How does an antibody hold a surface where oily side chains lie close to charges of both signs? That is the problem posed by this site on a DUF721 domain-containing protein from Ignavibacteria. Its helices and loops offer hydrophobic surface to bury, but the acidic and basic groups nearby need either water or a polar partner.

The target sequence is: MFKKFGDVFYSDPAFENIRKTIKNAEITEKFHEIFPGLEDHVTVTKFRNGALSLYVDNSVLKHELKTNDQLMINRINTWFKEEVVTEIKFVNKV

The starting binder, an antibody Fv, is: VH: QVHLQQSGAELLRPGTSVKMSCKASGYTSTLDRIGWTKQRPGHGLEWIGDIMPIIDKTNYNEKFKGKATLTADKSSSTAYMQFSSLTSEDSAIYYCARSDSSIRYYGSEHYWGQGTSVTVSS VL: DIILTQDELSNPVTSGESVSISCRSSKSLLDPAGENALNWFLQRPGQSPQLLIYLASNRQSGVSDRFSGSGSGTDFTLEISRVKAEDVGVYYCQQAYGLRRTFGGGTKLEIK

The predicted pose of the binder on its target:
Amino acid sequence: MFKKFGDVFYSDPAFENIRKTIKNAEITEKFHEIFPGLEDHVTVTKFRNGALSLYVDNSVLKHELKTNDQLMINRINTWFKEEVVTEIKFVNKV
Amino acid sequence: QVHLQQSGAELLRPGTSVKMSCKASGYTSTLDRIGWTKQRPGHGLEWIGDIMPIIDKTNYNEKFKGKATLTADKSSSTAYMQFSSLTSEDSAIYYCARSDSSIRYYGSEHYWGQGTSVTVSS
Amino acid sequence: DIILTQDELSNPVTSGESVSISCRSSKSLLDPAGENALNWFLQRPGQSPQLLIYLASNRQSGVSDRFSGSGSGTDFTLEISRVKAEDVGVYYCQQAYGLRRTFGGGTKLEIK
Repeated sequence: MFKKFGDVFYSDPAFENIRKTIKNAEITEKFHEIFPGLEDHVTVTKFRNGALSLYVDNSVLKHELKTNDQLMINRINTWFKEEVVTEIKFVNKV
Repeated sequence: QVHLQQSGAELLRPGTSVKMSCKASGYTSTLDRIGWTKQRPGHGLEWIGDIMPIIDKTNYNEKFKGKATLTADKSSSTAYMQFSSLTSEDSAIYYCARSDSSIRYYGSEHYWGQGTSVTVSS
Repeated sequence: DIILTQDELSNPVTSGESVSISCRSSKSLLDPAGENALNWFLQRPGQSPQLLIYLASNRQSGVSDRFSGSGSGTDFTLEISRVKAEDVGVYYCQQAYGLRRTFGGGTKLEIK
């Protein structure tokens, strides 16, 4: 009974926004563990609908990250063991 | 072909400082790190630190913070390491090495320089 | 601080035989992305170190297929088949977990 109710809770569309909010916080919190050494230059500004938005304050670094965006996506998704990120966007403002 | 050419041997007095160089030639990635490793005679390898020249980002072995200063000149493809307050314990061969960025591989030193011998005499 | 421990080989190795070199880490080198941040280097007498194996099991380009790496987490092994005179030197494991690097103490390979 209690287990069955819990299973419905986690799959219930009404709780989908809560599950997405928790995942967004985890990705923002974990980004610099996944890609260490970039804290001063890369900021996660938004994550929504599989799109991870980054602000990068160095134009050469930004270009290199754009060139390697699929490698970044693969590493994030492997870290979380699910397909959480589908695209990386590079924004002009924090 | 990537080649790392290090500056020549140094004979120095205690209490002075030294700045050695590591010049890269051939094709290089803009995300590479240039690392430095110490080896005293009869001893193993001791990692000092590295620098990512594209963003001038350094990482140091805690033992060498305040002792070693890593810099790079992107226009000449040259990395530098300065040691201060030399003692006989600093007598060693110092290697530079180029490693991949953390984005691709967590960094491994694919190419090594020939080493710079430093002797600190009393 | 991550400490790497390498055992000494008890005897010189006979040319043409196989040898295994161990490396133990004080902390797991397996990251959540499933990669083991452990590299192997050979330093031949009078030479700079040479990368043999990266990420525990990947052979660097140009390295003989007689070298293979294995292990995960805290225990790693470098295997050298059909040992040759050119394999003489000191073998170092290196952890590359995160931004800092640590070398093991080295394992000397000698041929009798």

Numbering runs sequentially along each chain, and binder residues are marked heavy or light. Every structure and effect here comes from a computer model, and none is measured. Each trial is compared with the baseline, the best design up to that point.

## Trial 1: Heavy 30 and light 31

With heavy threonine 30 to lysine and light aspartate 31 to tyrosine, is this a better binder than the starting design? Yes, it is predicted to be better, and it becomes the baseline.

Heavy Lys30 still lies against target Glu64 but lacks the threonine's hydrogen bond. Light Tyr31 trades a salt bridge to target Arg75 for packing on Trp79. Heavy Ile55 also leaves target Asn58, and light Ala33 leaves Arg75. Aromatic packing may outweigh these losses, though neither mutation is tested alone.

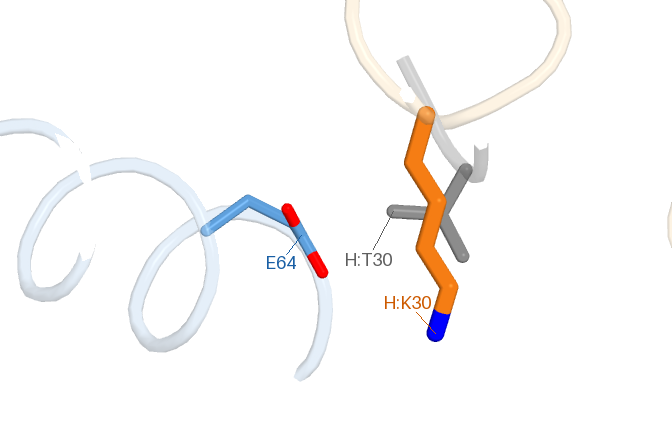
Heavy threonine 30 to lysine beside target Glu64, with the old side chain gray, the new one orange and target residues blue. Each close-up shows one of several predicted models, with close polar atoms joined by dashes; only those that persist from model to model count as bonds in the text.

## Trial 2: Heavy 30 and 54

Would heavy lysine 30 to arginine with heavy isoleucine 54 to arginine hurt the predicted grip? Yes, it would weaken it greatly, so the baseline stays.

The variant cannot be placed reliably on the target. In the baseline, heavy Lys30 touches target Glu64, and heavy Ile54 rests on Val60, Leu61 and Glu64. A long, charged arginine plausibly suits that largely oily patch poorly, but either mutation could be responsible.

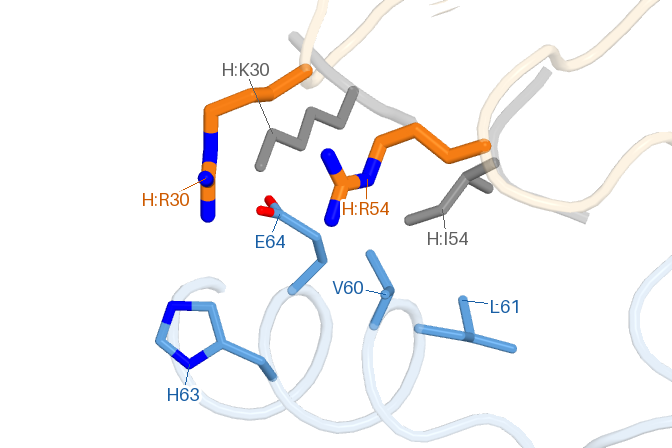
Heavy isoleucine 54 and lysine 30 to arginine, laid onto the earlier design's pose near target Val60, Leu61, His63 and Glu64.

## Trial 3: Heavy 103

Would heavy isoleucine 103 to leucine count as affinity maturation? Yes, predicted affinity rises, and the mutation is carried forward.

In the baseline, this CDR-H3 residue nestles against target Phe35, Asn68 and Met72. Leucine keeps those contacts and adds Leu65, while heavy Arg104 comes to rest on target Leu71. Leucine is the same size as isoleucine but branches farther from the backbone, which probably fits this mostly hydrophobic pocket better.

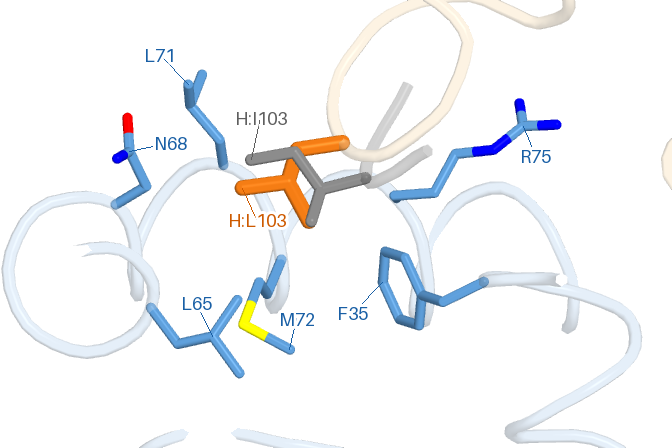
Heavy isoleucine 103 to leucine among target Phe35, Leu65, Asn68, Leu71, Met72 and Arg75.

## Trial 4: Heavy 102 and light 31

Does heavy serine 102 to methionine with light tyrosine 31 to asparagine compromise predicted binding? No, it improves it, and both mutations join the baseline.

Heavy Ser102 only grazes target Ile34 and Phe35, whereas methionine lies across Phe35, Pro36 and Leu38, as heavy Met52 loses Leu38. Light Asn31 gives up the tyrosine's contact with target Trp79 and just brushes Arg75. Covering a nonpolar loop with a flexible, oily chain is a plausible source of the gain, although the pairing leaves that unproven.

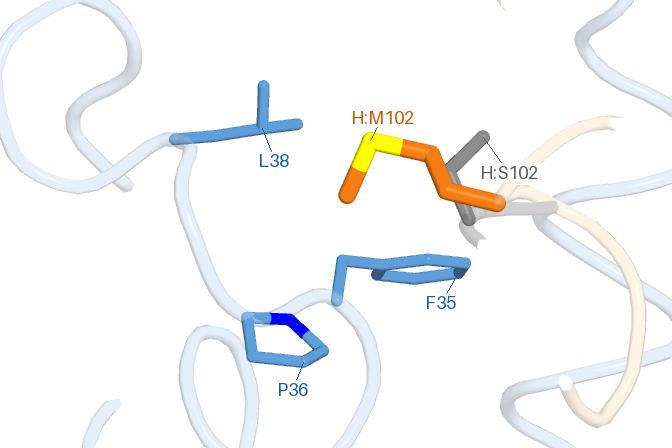
Heavy serine 102 to methionine beside target Phe35, Pro36 and Leu38.

## Trial 5: Heavy 54 and light 32

After heavy isoleucine 54 to valine and light proline 32 to aspartate, how does the binder compare? It is predicted to bind worse, and the baseline stands.

The shorter heavy Val54 keeps target Val60 and Leu61 but misses Glu64. Light Asp32 stays on target Trp79 and forms a salt bridge with target Lys30, yet it sits near the like charge of Glu33 and loses the proline's backbone hydrogen bond to Lys81. Heavy Met102 also slips off target Phe35, and light Ala33 off Thr78. The new ion pair apparently cannot cover these costs.

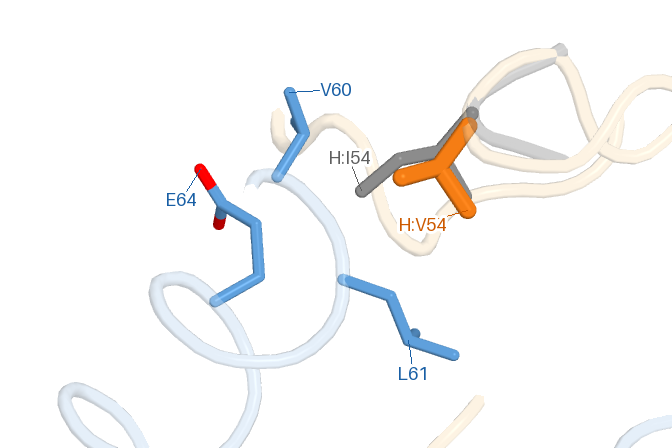
Heavy isoleucine 54 to valine near target Val60, Leu61 and Glu64.

## Trial 6: Heavy 31 and 105

Is heavy leucine 31 to valine with heavy tyrosine 105 to leucine better, worse or the same for predicted binding? Far worse, and neither mutation is kept.

Heavy Val31 still touches target Glu64, but heavy 105 moves from target Arg75 to Leu38, and the whole binder shifts. Heavy Tyr106 gains contacts with target Phe35 and Pro36, and heavy Ile54 a backbone hydrogen bond to Asn58. Meanwhile, heavy Ile54 leaves Leu61 and Glu64, and heavy Lys30 also leaves Glu64. The tyrosine ring against Arg75 may help hold the original orientation.

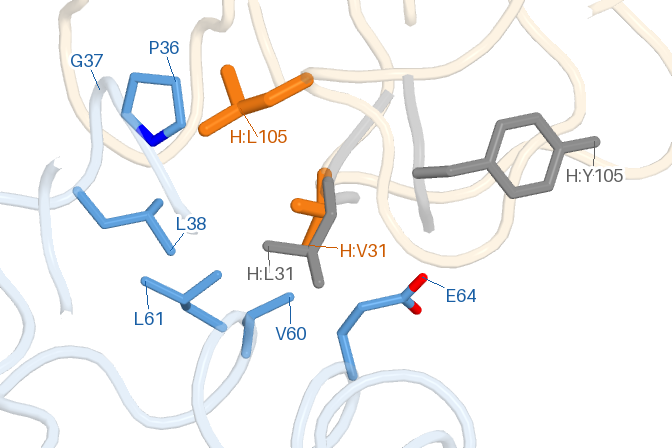
Heavy leucine 31 to valine and tyrosine 105 to leucine, with the old binder laid onto the new pose near target Pro36, Leu38, Leu61 and Glu64.

## Trial 7: Heavy 30 and 105

Do heavy lysine 30 to isoleucine and heavy tyrosine 105 to asparagine make a better binder? No, the model predicts a much poorer one, leaving the baseline unchanged.

Heavy Ile30 remains against target Glu64, with nothing polar to offer its carboxylate. Heavy Asn105 scarcely reaches target Arg75, where the tyrosine lies snugly. Both replacements of the ring fare badly, which suggests it matters, though each comes with another mutation.

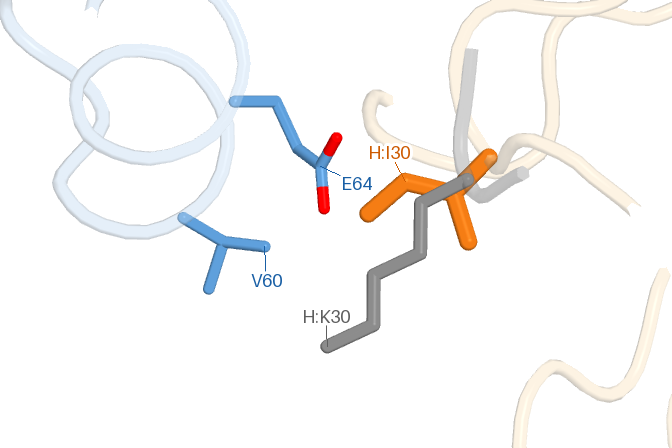
Heavy lysine 30 to isoleucine near target Val60 and Glu64.

## Trial 8: Heavy 31 and 103

Would heavy leucine 31 to phenylalanine with heavy leucine 103 to phenylalanine loosen the binder's hold? Yes, binding is expected to weaken, so both leucines stay.

Heavy Phe31 extends beyond target Glu64 to Leu61 and Leu65. Heavy Phe103 keeps target Phe35, Asn68 and Met72 but swaps Leu65 for Leu71. Heavy Lys30 even gains a salt bridge to Glu64. These contacts do not explain the decline, though the rigid rings may be too bulky.

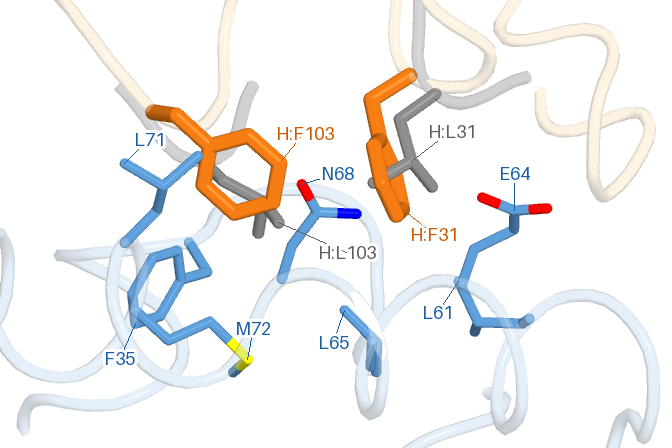
Heavy leucines 103 and 31 to phenylalanine among target Phe35, Leu61, Glu64, Leu65, Asn68, Leu71 and Met72.

## Trial 9: Heavy 30 and 110

Do heavy lysine 30 to serine and heavy histidine 110 to lysine mature affinity? Yes, computed affinity improves, and this becomes the baseline.

Heavy Ser30 stays against target Glu64 and restores the hydrogen bond that the original threonine makes. Heavy Arg104 gains a backbone hydrogen bond to target Arg75. Neither residue at heavy 110 touches the target consistently. A short hydroxyl may suit Glu64 well, but an indirect contribution from heavy Lys110 remains possible.

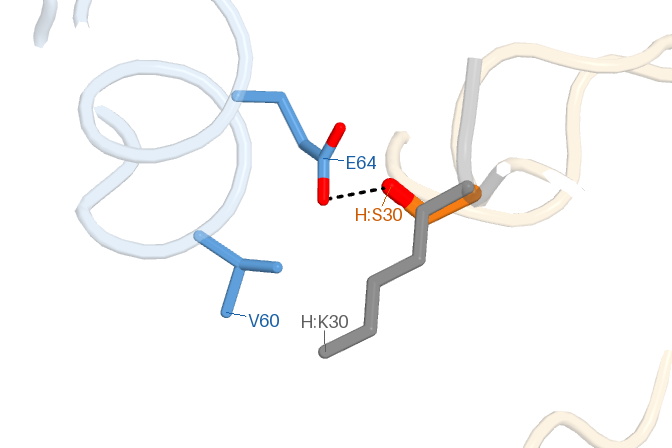
Heavy lysine 30 to serine near target Val60 and Glu64.

## Trial 10: Heavy 31 and light 60

Does heavy leucine 31 to phenylalanine with light glutamine 60 to leucine compromise binding? Yes, severely according to the prediction, and the baseline is retained.

No dependable structure of the complex emerges. In the baseline, heavy Leu31 rests on target Glu64, while light Gln60 in CDR-L2 has no lasting contact. That makes the phenylalanine the likelier cause.

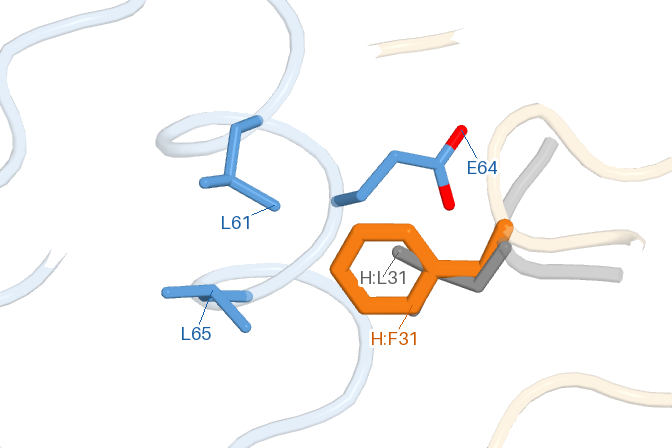
Heavy leucine 31 to phenylalanine near target Leu61, Glu64 and Leu65.

## Trial 11: Heavy 31 and 109

Following heavy leucine 31 to phenylalanine and heavy glutamate 109 to methionine, how does predicted binding compare? It is much worse, and the pair is dropped.

The ring again adds target Leu61 and Leu65 to Glu64, while heavy 109 makes no stable contact in either form. Heavy Lys57 loses its salt bridge to target Asp40, and heavy Arg104 its backbone hydrogen bond to Arg75. Extra local packing seems to come at the expense of polar contacts elsewhere.

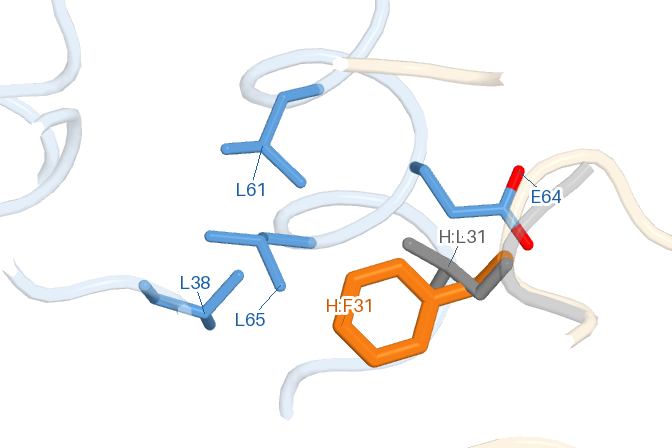
Heavy leucine 31 to phenylalanine with target Leu38, Leu61, Glu64 and Leu65.

## Trial 12: Heavy 31

Is heavy leucine 31 to phenylalanine, on its own, better, worse or the same? Far worse in predicted binding, so leucine remains.

The ring touches target Leu61, Glu64 and Leu65, where leucine meets only Glu64, and heavy Arg104 again loses its backbone bond to target Arg75. Here the phenylalanine alone accounts for the drop. Its bulk may disturb how neighbouring CDR-H3 settles, so touching more of the target need not mean fitting it better.

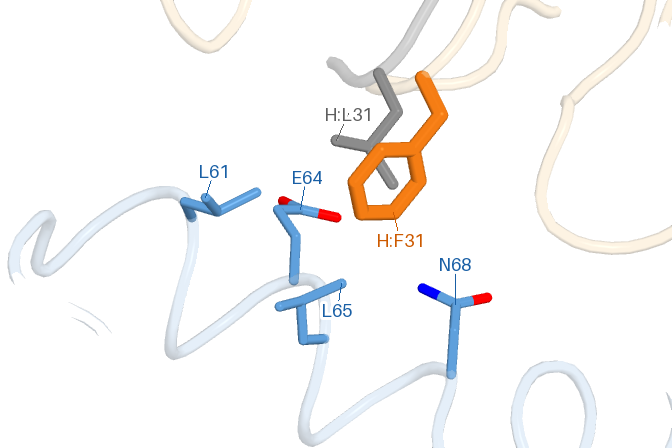
Heavy leucine 31 to phenylalanine beside target Leu61, Glu64, Leu65 and Asn68.

## Trial 13: Heavy 31 and 33

Does heavy leucine 31 to phenylalanine with heavy arginine 33 to isoleucine give a better binder? No, a far poorer one is predicted, and the baseline holds.

The model finds no trustworthy placement, so new contacts cannot be read. Heavy Arg33 has no persistent target contact in the baseline. The ring replacing heavy Leu31 at target Glu64 could explain the loss, leaving the isoleucine's effect unknown.

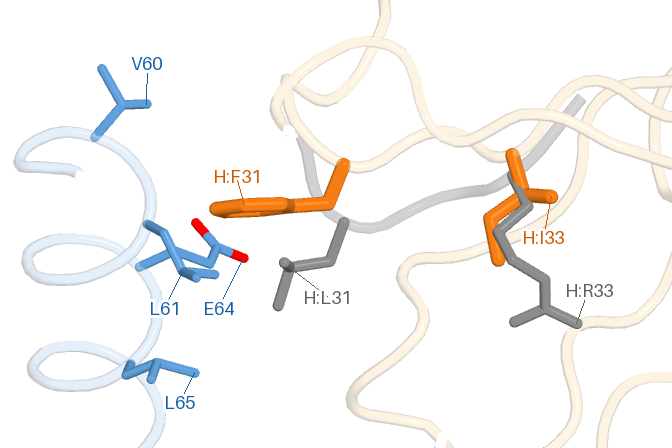
Heavy leucine 31 to phenylalanine and arginine 33 to isoleucine, with target Val60, Leu61, Glu64 and Leu65.

## Trial 14: Heavy 34 and 106

Would heavy isoleucine 34 to valine with heavy tyrosine 106 to proline hurt the grip? Yes, modelled binding weakens, and neither is adopted.

Heavy 34 has no regular target contact before or after. Heavy Tyr106 lies on target Pro36, whereas the proline replacing it only skims Arg75. Losing the ring and constraining the CDR-H3 backbone could both cost something, as could the valine.

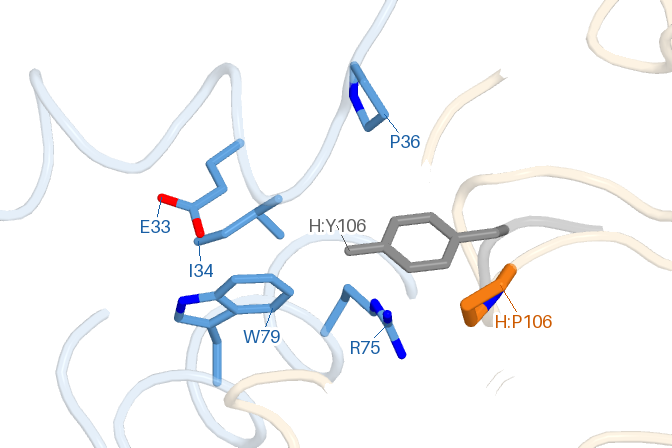
Heavy tyrosine 106 to proline near target Glu33, Ile34, Pro36, Arg75 and Trp79.

## Trial 15: Heavy 31 and 34

Would heavy leucine 31 to phenylalanine with heavy isoleucine 34 to valine mature affinity? No, predicted affinity erodes sharply, and the baseline stays.

The variant's position on the target is too uncertain to interpret. In the baseline, heavy Leu31 contacts target Glu64 and heavy Ile34 has no steady partner. Trimming the latter apparently does not offset the ring's cost.

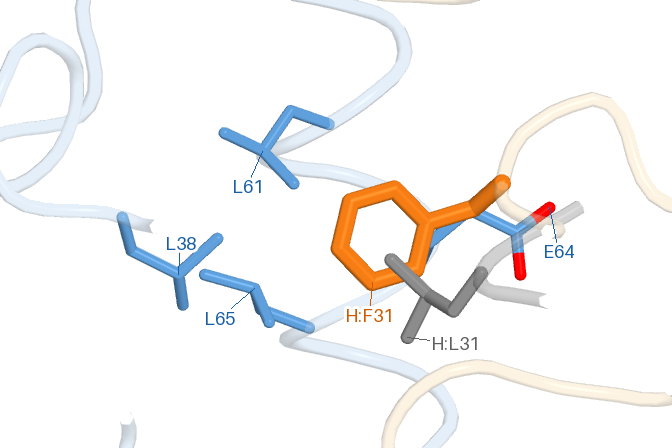
Heavy leucine 31 to phenylalanine near target Leu38, Leu61, Glu64 and Leu65.

## What the target asks of a binder

The best design comes from trial 9. It has a confidently modelled interface and is predicted to bind far better than the start, from which it differs by heavy Ser30, Met102, Leu103 and Lys110 and light Asn31.

Its sequence is: VH: QVHLQQSGAELLRPGTSVKMSCKASGYTSSLDRIGWTKQRPGHGLEWIGDIMPIIDKTNYNEKFKGKATLTADKSSSTAYMQFSSLTSEDSAIYYCARSDSMLRYYGSEKYWGQGTSVTVSS VL: DIILTQDELSNPVTSGESVSISCRSSKSLLNPAGENALNWFLQRPGQSPQLLIYLASNRQSGVSDRFSGSGSGTDFTLEISRVKAEDVGVYYCQQAYGLRRTFGGGTKLEIK

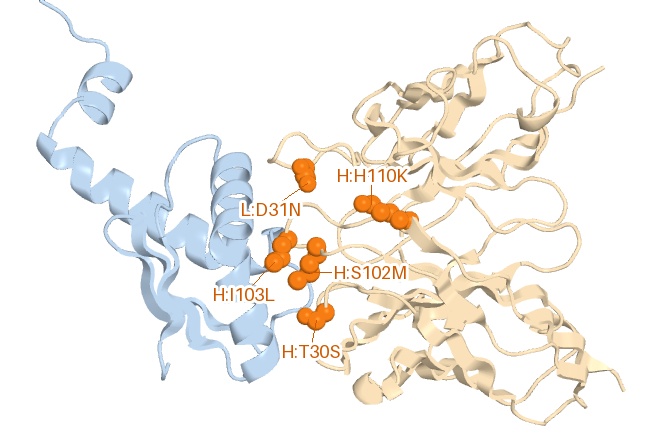
The final complex, with the target pale blue, the binder pale orange and side chains that differ from the start as orange spheres.

The predictions favor well-fitted aliphatic side chains at the centre. The clearest case is heavy Leu103 against target Phe35, Leu65, Asn68 and Met72. Support from paired mutations points to heavy Met102 over target Pro36 and Leu38, heavy Ile54 on Val60 and Leu61, and tyrosines at heavy 105 and 106.

At target Glu64, they favor a small hydroxyl at heavy 30 beside leucine at heavy 31. Around the edge, the best design keeps salt bridges from heavy Lys57 to target Asp40 and from light Glu35 to Arg75, while light Asn31, Pro32 and Ala33 cover Trp79.

The firmest thing to avoid is phenylalanine at heavy 31. More tentatively, the predictions disfavor a charged or shorter side chain at heavy 54, phenylalanine at heavy 103, an acid at light 32 near target Glu33, and removal of either of those CDR-H3 tyrosines.